# Redesigning a nanobody against acylphosphatase

Our target was acylphosphatase from Chloroflexus aurantiacus, a small enzyme that hydrolyses acyl phosphates. The site lay mainly along a helix and the strand beside it, a surface with both side chains and backbone for a binder to meet.

The target sequence: MDLVRAHVFISGRVQGVSFRAYTRDRAREAQVKGWVRNLSDGRVEAVFEGTRPAVQKLISWCYSGPSQAQVERVEVHWEEPTGKEGIFTIVW

The starting nanobody: EVQLVESGGGLVQPGRSLTLSCAASGFTVSDYLMGWYRQAPGKQRELVAAIFEDGTYDIDSVRGRFTISRDNAKNSIYLQMNSLRPEDTALYYCARMGISIYSTDGEMYWGQGTQVTVSS

Modelled complex:
């Protein structure tokens, strides 16, 4: 199957609740490549590159987040896959 | 006009099963990320399961017990709930979430909810 790439921005009470760590773990379990980081404006930003079902499942999880999160909005920008993303990591 | 109508809730004993249905109109369910949320008294509304094109997601507390599905001919989604526990007691909502195959705008649409009560 071809790769898809989603560039994602998550708003709400999403920092300081382990959002990045949970995202990394779920992405690795799904063999999705990319990265996640906190933005200075309080959002979480991520790139997901992998199979369509795996990326869609991760995006669905982003609407839930960790138990302490309150996700208010998930923005997704579909991009051309690069084929260059490594194992999913937290970046800063 | 977007409408979501849930049904199938009720009072059941622990260990039993229920199937929730959500009939949608004003849009095609297969074009959107669709989900079931629940809200117990005094708690925040939480995503329970979601379905989009080729994939499903469920939260850890319901994994193996609840299954989301879609029937495109009836423009409906379902939540099969097995091995029900008292902690599953909640008002269950169908939602059209803010992502489609065309674009994303973050806008959520909600049904009115159907009550599930699990009690002996």
């Amino acid at each position: 199957m071809d790769l898809v790439r989603a560039h994602v921005f998550i708003s709400g009470r999403v920092q300081g609740v382990s959002f990045r760590a949970y995202t990394r773990d779920r992405a690795r379990e799904a063999q999705v490549k990319g990265w996640v980081r906190n933005l200075s404006d309080g959002r979480v930003e991520a790139v997901f590159e992998g199979t369509r079902p795996a990326v869609q499942k991760l995006i669905s999880w982003c609407y839930s987040g960790p138990s302490q999160a309150q996700v208010e909005r998930v923005e997704v920008h579909w991009e051309e896959p690069t084929g260059k993303e490594g194992i999913f990591t937290i970046v800063w | 006009e977007v409408q979501l109508v849930e049904s199938g809730g009720g009072l059941v004993q622990p260990g039993r099963s229920l199937t929730l249905s959500c009939a949608a109109s004003g849009f095609t369910v297969s074009d959107y990320l669709m989900g079931w949320y629940r809200q117990a008294p005094g708690k925040q509304r939480e995503l329970v399961a979601a379905i989009f094109e080729d994939g499903t997601y469920d939260i850890d507390s319901v994994r193996g017990r609840f299954t989301i599905s879609r029937d495109n001919a009836k423009n409906s989604i379902y939540l099969q709930m097995n091995s029900l526990r008292p902690e599953d007691t909640a008002l269950y909502y169908c939602a059209r979430m803010g992502i489609s195959i065309y674009s994303t705008d973050g806008e959520m649409y909600w049904g009115q909810g159907t009550q599930v009560t699990v009690s002996s």

Residues are numbered sequentially along each chain, not by an antibody scheme. Every structure and outcome here was computed, and none was measured.

At the start, the nanobody's CDR1 and CDR2 loops faced the helix around target Q56 and S60, while CDR3 reached from target Y63 to the strand at R73 and V76. A script chose the mutations, making each mutant from the best design so far.

## L33->G, Y57->H and I59->L

We begin with three mutations together. Binder L33 had rested against target S60 and Y63, Y57 against target S60 and W61, and the binder's I59 had just grazed target S64.

This mutant ranked far lower than the start, and it could not be placed reliably on the target. Lost packing against the helix was a likely cause, though we cannot divide the blame among the three.

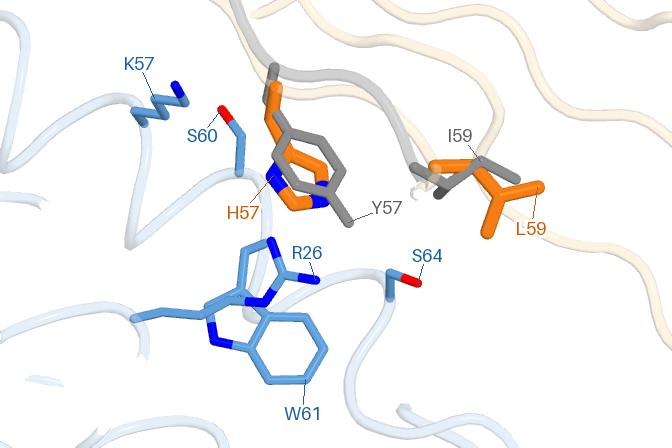
Y57->H and I59->L laid onto the earlier pose near target K57, S60, W61 and S64, with old side chains gray, new ones orange and target residues blue. Throughout, dashed lines are the polar contacts of just the one model drawn; a bond that most other predictions lack is treated as absent in the text.

## E53->D

Binder E53 had formed a salt bridge with target R52, and it both touched and hydrogen-bonded to target Q56. Aspartate kept the charge on a chain one carbon shorter.

The design ranked lower, with no dependable binding geometry. In this setting, the shorter reach may have been the problem.

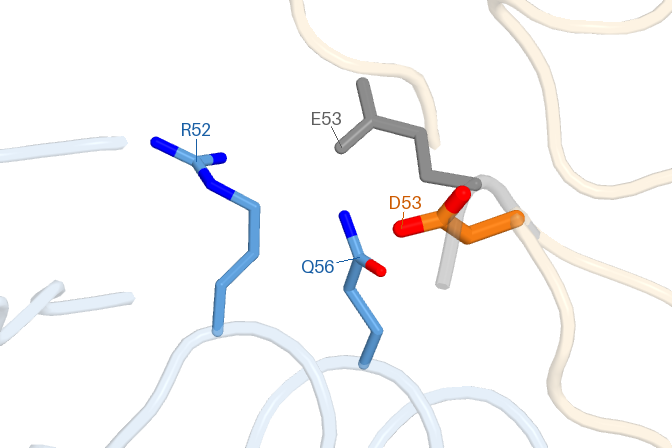
E53->D beside target R52 and Q56.

## A50->T

Next, binder A50 in CDR2, which had only brushed target S60, became threonine.

The ranking hardly moved, so the start remained the best design so far. T50 packed against target S60 and hydrogen-bonded to it, but binder L33 lost its own contact with that serine. The gain and loss may have cancelled.

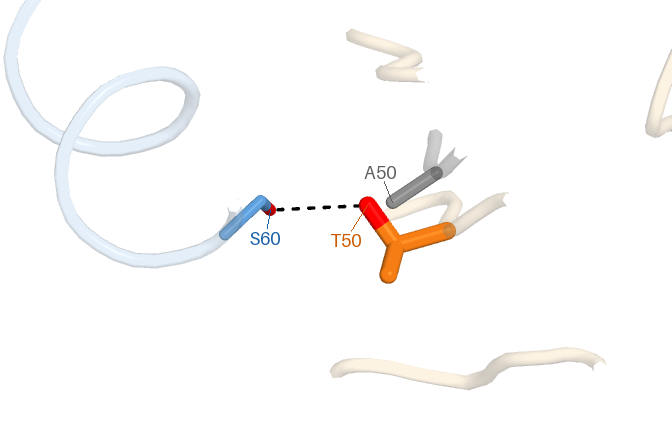
A50->T beside target S60.

## G106->R

In CDR3, binder G106 had made only glancing contact with target R73 and V74.

With arginine there, the mutant ranked far lower, and its position on the target was uncertain. A bulky positive side chain near target R73 could have brought crowding and repulsion, or the loop may have needed glycine's flexibility.

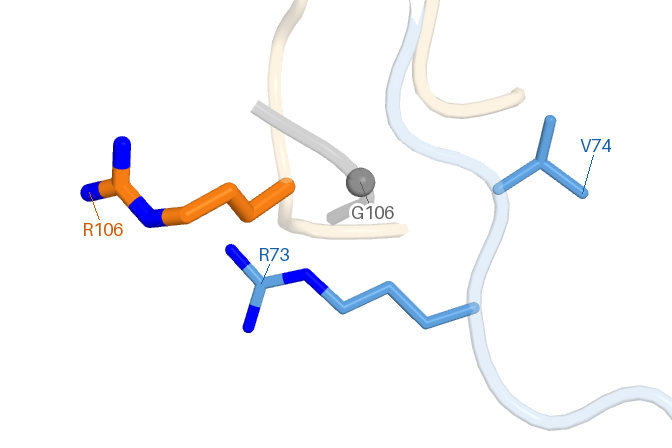
G106->R near target R73 and V74.

## D54->P

Binder D54 had sat at the fringe of the interface, skimming target R52, P53 and Q56. What did a rigid proline do there?

It ranked about the same and was not kept. P54 leaned on target P53, while binder L47 gained contact with target Y63, and Y57 with target S64. Binder E53 traded its side-chain hydrogen bond to target Q56 for a backbone one, and M108 left target Y63. This looked like rearrangement without net benefit.

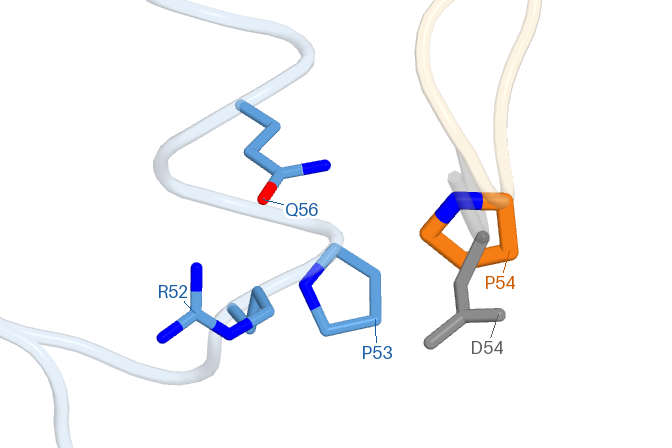
D54->P near target R52, P53 and Q56.

## E53->N

Back at binder E53, the partner of target R52 and Q56, asparagine shortened the side chain and removed its charge.

This mutant ranked lower and gave no trustworthy pose. Since aspartate had fared similarly, length seemed to matter in the starting design, with or without the charge.

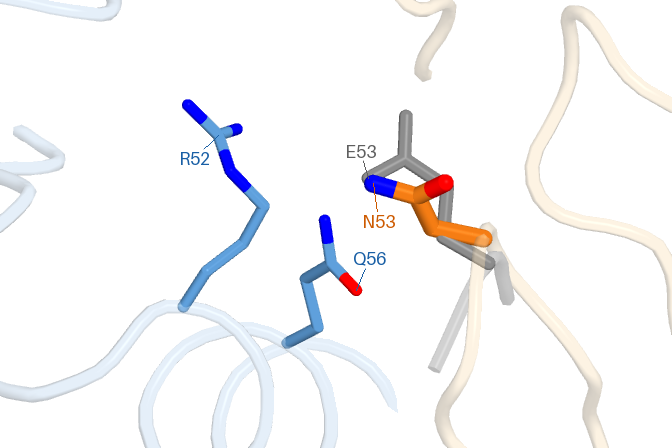
E53->N beside target R52 and Q56.

## L33->S

Here a small polar serine replaced binder L33, which had lain against target S60 and Y63.

The result ranked far lower, and no convincing placement emerged. Leucine's nonpolar bulk probably helped seat the nanobody on the helix, a reading that also fitted the earlier mutant containing G33.

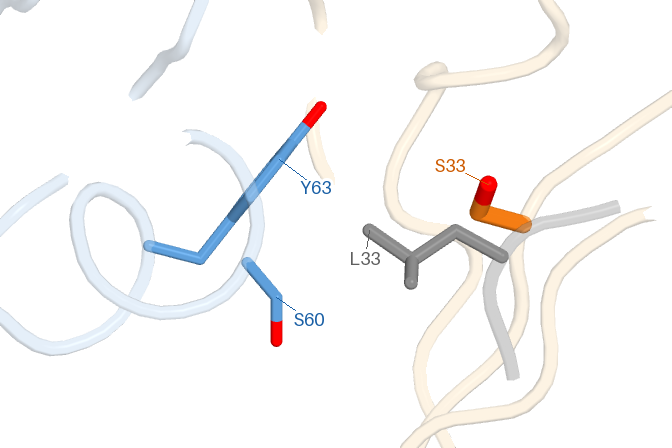
L33->S beside target S60 and Y63.

## F52->S, Y57->D and M97->F

Binder F52 had contacted target Q56, Y57 had covered target S60 and W61, and M97 had met target Y63. These mutations took two aromatic rings from CDR2 and added one to CDR3.

Together they ranked far lower, leaving no reliable pose to inspect. Stripping the rings from the helix was a plausible cause, but crowding by F97 could also have contributed.

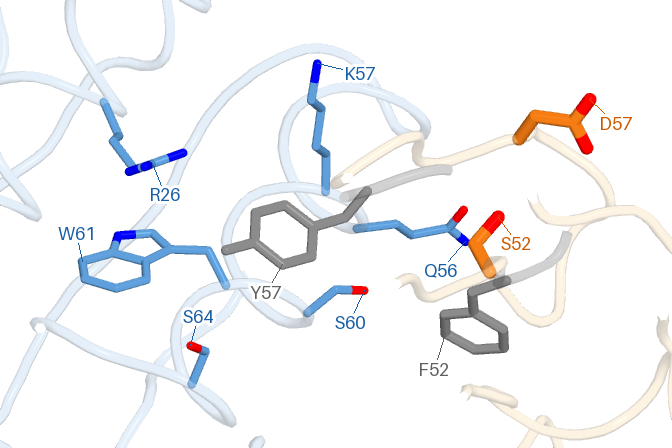
Y57->D and F52->S laid onto the earlier pose near target Q56, K57, S60 and W61.

## I99->V

Binder I99 had sat between helix and strand, against target I59, Y63 and V76. Valine trimmed it by one carbon.

This mutant ranked higher and became the best design so far. V99 touched the same target residues, so the contacts did not explain the gain. Perhaps the smaller branched side chain fitted more easily.

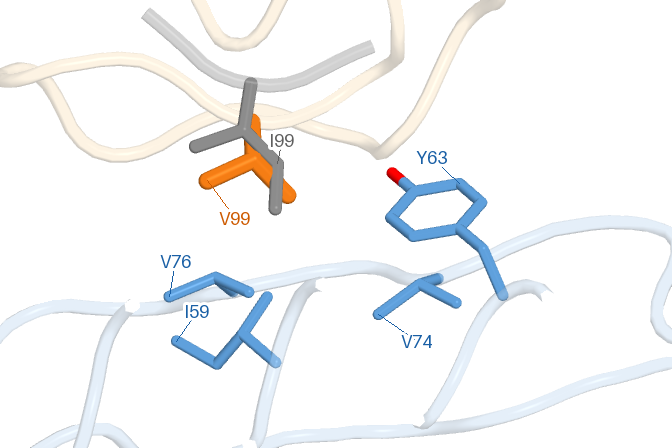
I99->V among target I59, Y63, V74 and V76.

## Y57->L

With V99 carried forward, leucine replaced binder Y57, whose ring had rested on target S60 and W61.

The design ranked lower. Yet L57 kept both contacts and added target K57, while binder Q44 gained a hydrogen bond to target Q70 and E53 gained packing on target Q56. Contacts alone could not account for this result, but a flat ring may have suited the surface better.

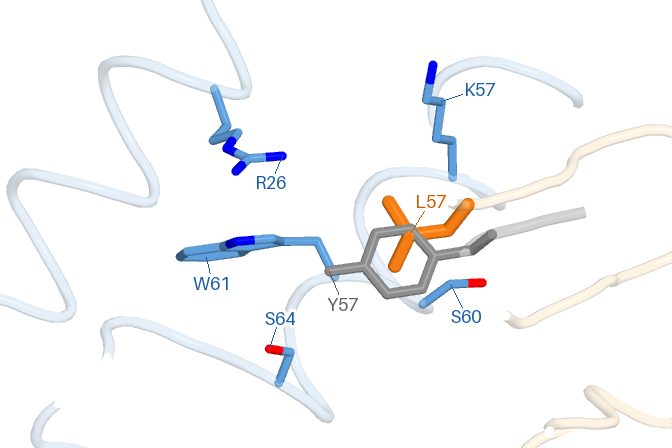
Y57->L near target K57, S60, W61 and S64.

## T104->W

Binder T104 had lightly touched the target strand at E75, V76 and H77. It now became tryptophan, the largest residue.

That mutant ranked far lower. W104 spread over target R73, E75, V76 and H77, but binder V99 lost target I59. The hydrogen bonds from binder S103 to target W78 and from D105 to target R73 also disappeared. The ring probably pushed CDR3 out of position.

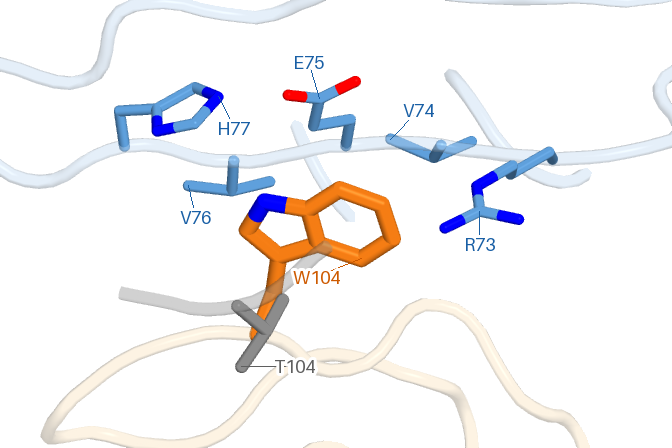
T104->W along target R73, V74, E75, V76 and H77.

## T104->G

The same binder threonine, with its faint contacts to target E75, V76 and H77, next lost its side chain altogether.

Glycine ranked far higher, and G104 joined V99 in the best design so far. Its backbone hydrogen-bonded directly to the backbone of target V76. Binder V99 also reached target V74, and Q44 gained a hydrogen bond to target Q70. Taken with the tryptophan result, this suggested that a side chain here obstructed close approach to the strand.

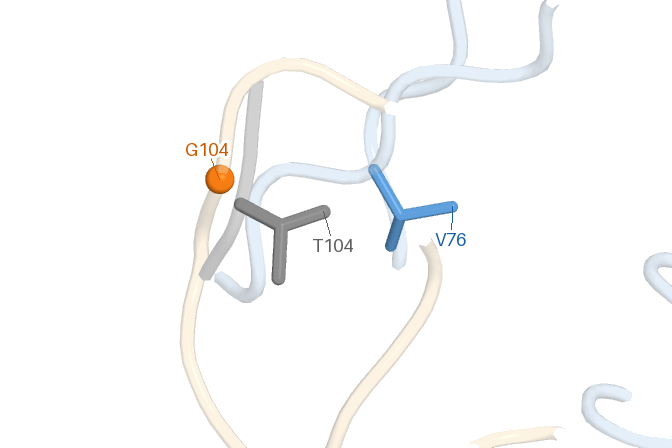
T104->G beside target V76.

## M97->L

Binder M97, which had packed against target Y63, was exchanged for leucine.

The two designs ranked about level, and methionine stayed. L97 met the same tyrosine, so either of these medium-sized nonpolar side chains apparently served.

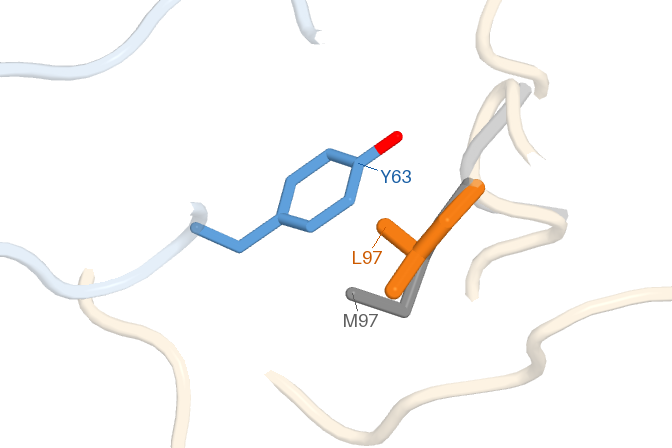
M97->L beside target Y63.

## F52->W

By now binder F52 lay against target W78 as well as Q56. Tryptophan enlarged its ring system.

The mutant ranked lower. W52 kept those partners and added target I59, but binder V99 lost target I59 and V74, and S103 lost its hydrogen bond to the backbone of target W78. The larger ring seemed to compete with CDR3 for space.

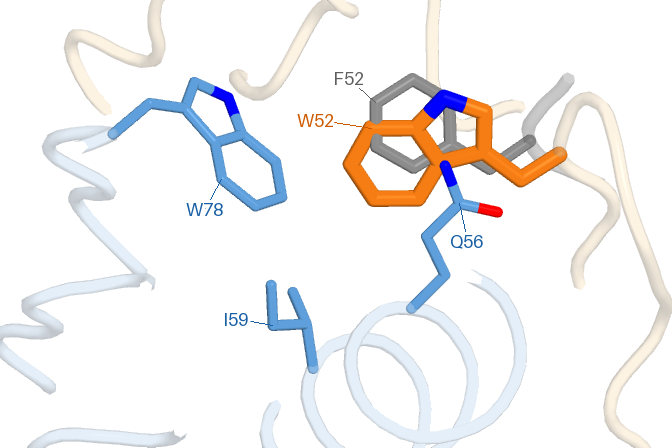
F52->W among target Q56, I59 and W78.

## V99->P

Binder V99 had been nestled among target I59, Y63, V74 and V76 when proline took its place.

The ranking was essentially unchanged, and valine was retained. P99 made no lasting target contact. Binder L47 picked up target S64, F52 picked up target K57, and S100 moved its backbone hydrogen bond from target W78 to Q56, while E53 lost its bond to that glutamine. A shifted fit may have compensated for the missing packing.

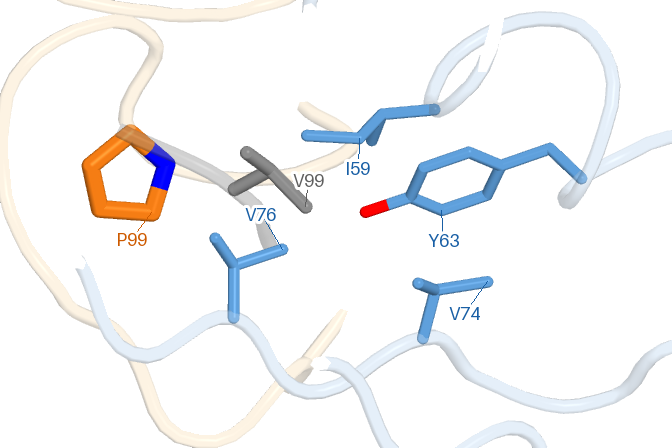
V99->P near target I59, Y63, V74 and V76.

## L33->I

Binder L33 still rested on target S60 and Y63. Isoleucine offered the same size with different branching.

It ranked lower. I33 contacted target I59 instead, and binder F52 gained target P53 and K57. Meanwhile binder V99 lost target I59 and V74, and E53 lost its hydrogen bond to target Q56. Position 33 appeared to need leucine's shape as well as its nonpolar character.

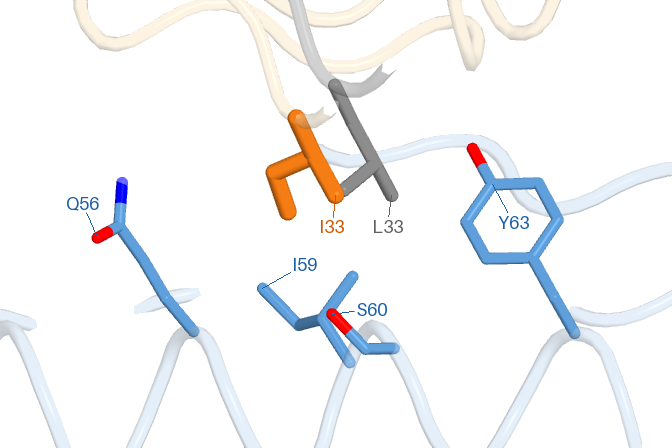
L33->I near target Q56, I59, S60 and Y63.

## E53->D, V99->T and S103->G

At this stage binder E53 touched and hydrogen-bonded to target Q56, without its original salt bridge. V99 contacted target I59, Y63, V74 and V76, and S103 hydrogen-bonded to the backbone of target W78.

The combination ranked higher, and all three mutations were kept. T99 still packed against target I59, Y63 and V76, and added side-chain and backbone hydrogen bonds to Y63. D53 only grazed target R52 and Q56, as G103 did target V76 and W78.

Threonine, shaped like valine but bearing a hydroxyl, offered a tempting explanation, yet no mutant isolated it. E53->D had ranked lower alone, so here it may have been outweighed, or cost less with the salt bridge already gone.

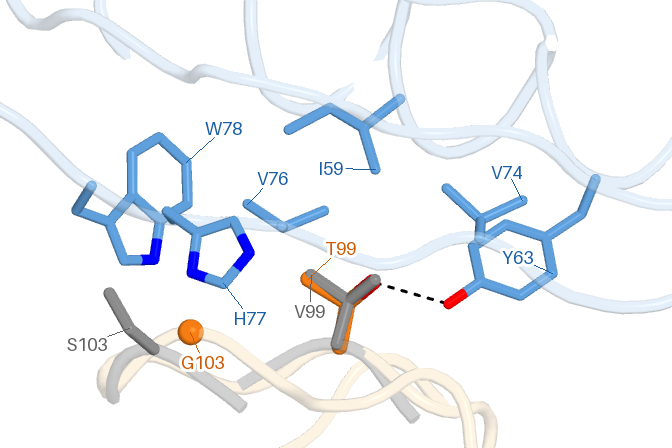
V99->T and S103->G near target I59, Y63, V76 and W78.

## S100->F

Binder S100 had used its backbone to hydrogen-bond to target W78. Phenylalanine added a large ring next to T99.

This design ranked lower. F100 kept the bond and packed against target Q56, I59 and W78, while binder F52 gained target K57 and M97 gained a backbone hydrogen bond to target Y63. However, binder G98 and T99 lost their hydrogen bonds to that tyrosine, which probably cost more than the new contacts returned.

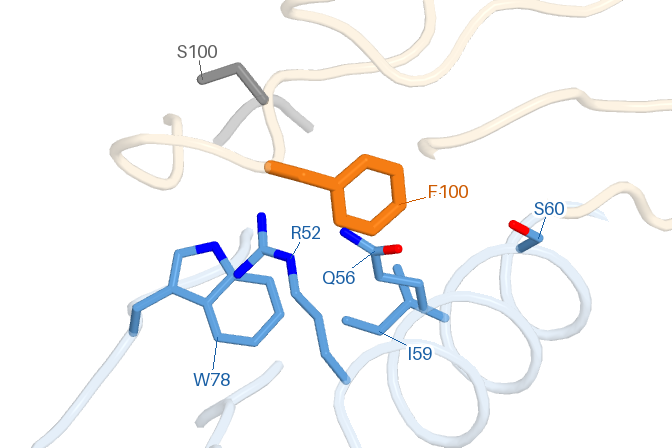
S100->F near target Q56, I59, S60 and W78.

## The design with E53->D, I99->T, S103->G and T104->G

The best design overall carried these four mutations, with position 99 having passed through valine. It ranked far higher than the start, and its interface was predicted with confidence.

Its sequence: EVQLVESGGGLVQPGRSLTLSCAASGFTVSDYLMGWYRQAPGKQRELVAAIFDDGTYDIDSVRGRFTISRDNAKNSIYLQMNSLRPEDTALYYCARMGTSIYGGDGEMYWGQGTQVTVSS

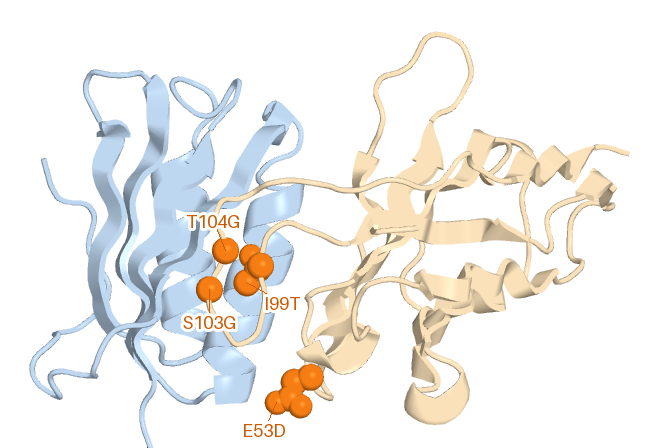
The whole final complex, with the target pale blue, the binder pale orange and the side chains that differ from the start as orange spheres.

## What this target wanted from a binder

So what did the predictions favor? First, they favored surrounding target Y63. Binder L33, L47, M97 and M108 supplied nonpolar packing, while G98 and T99 supplied hydrogen bonds. Position 33 did best with leucine, whereas 97 accepted methionine or leucine. A compact branched residue suited 99, although proline was tolerated with a rearranged interface.

Second, they favored bringing the CDR3 backbone close to the target strand. Glycine at binder 104 paired with target V76, flanked by backbone hydrogen bonds from S100 to target W78 and from D105 to target R73. Binder E107 added a salt bridge to that arginine, and framework Q44 hydrogen-bonded to target Q70.

Third, they favored keeping the CDR2 aromatics, with F52 against target Q56 and W78, and Y57 against target S60 and W61. The salt bridge from binder 53 was dispensable in the final design, though shortening that residue alone had been unfavorable at the start.

The predictions argued against shrinking or rebranching binder L33, against leucine at 57, and against tryptophan at 52 or 104, phenylalanine at 100 and arginine at 106. Those larger rings each touched more of the target while disrupting existing CDR3 contacts, so for predicted binding, a new contact had to be weighed against whatever it displaced.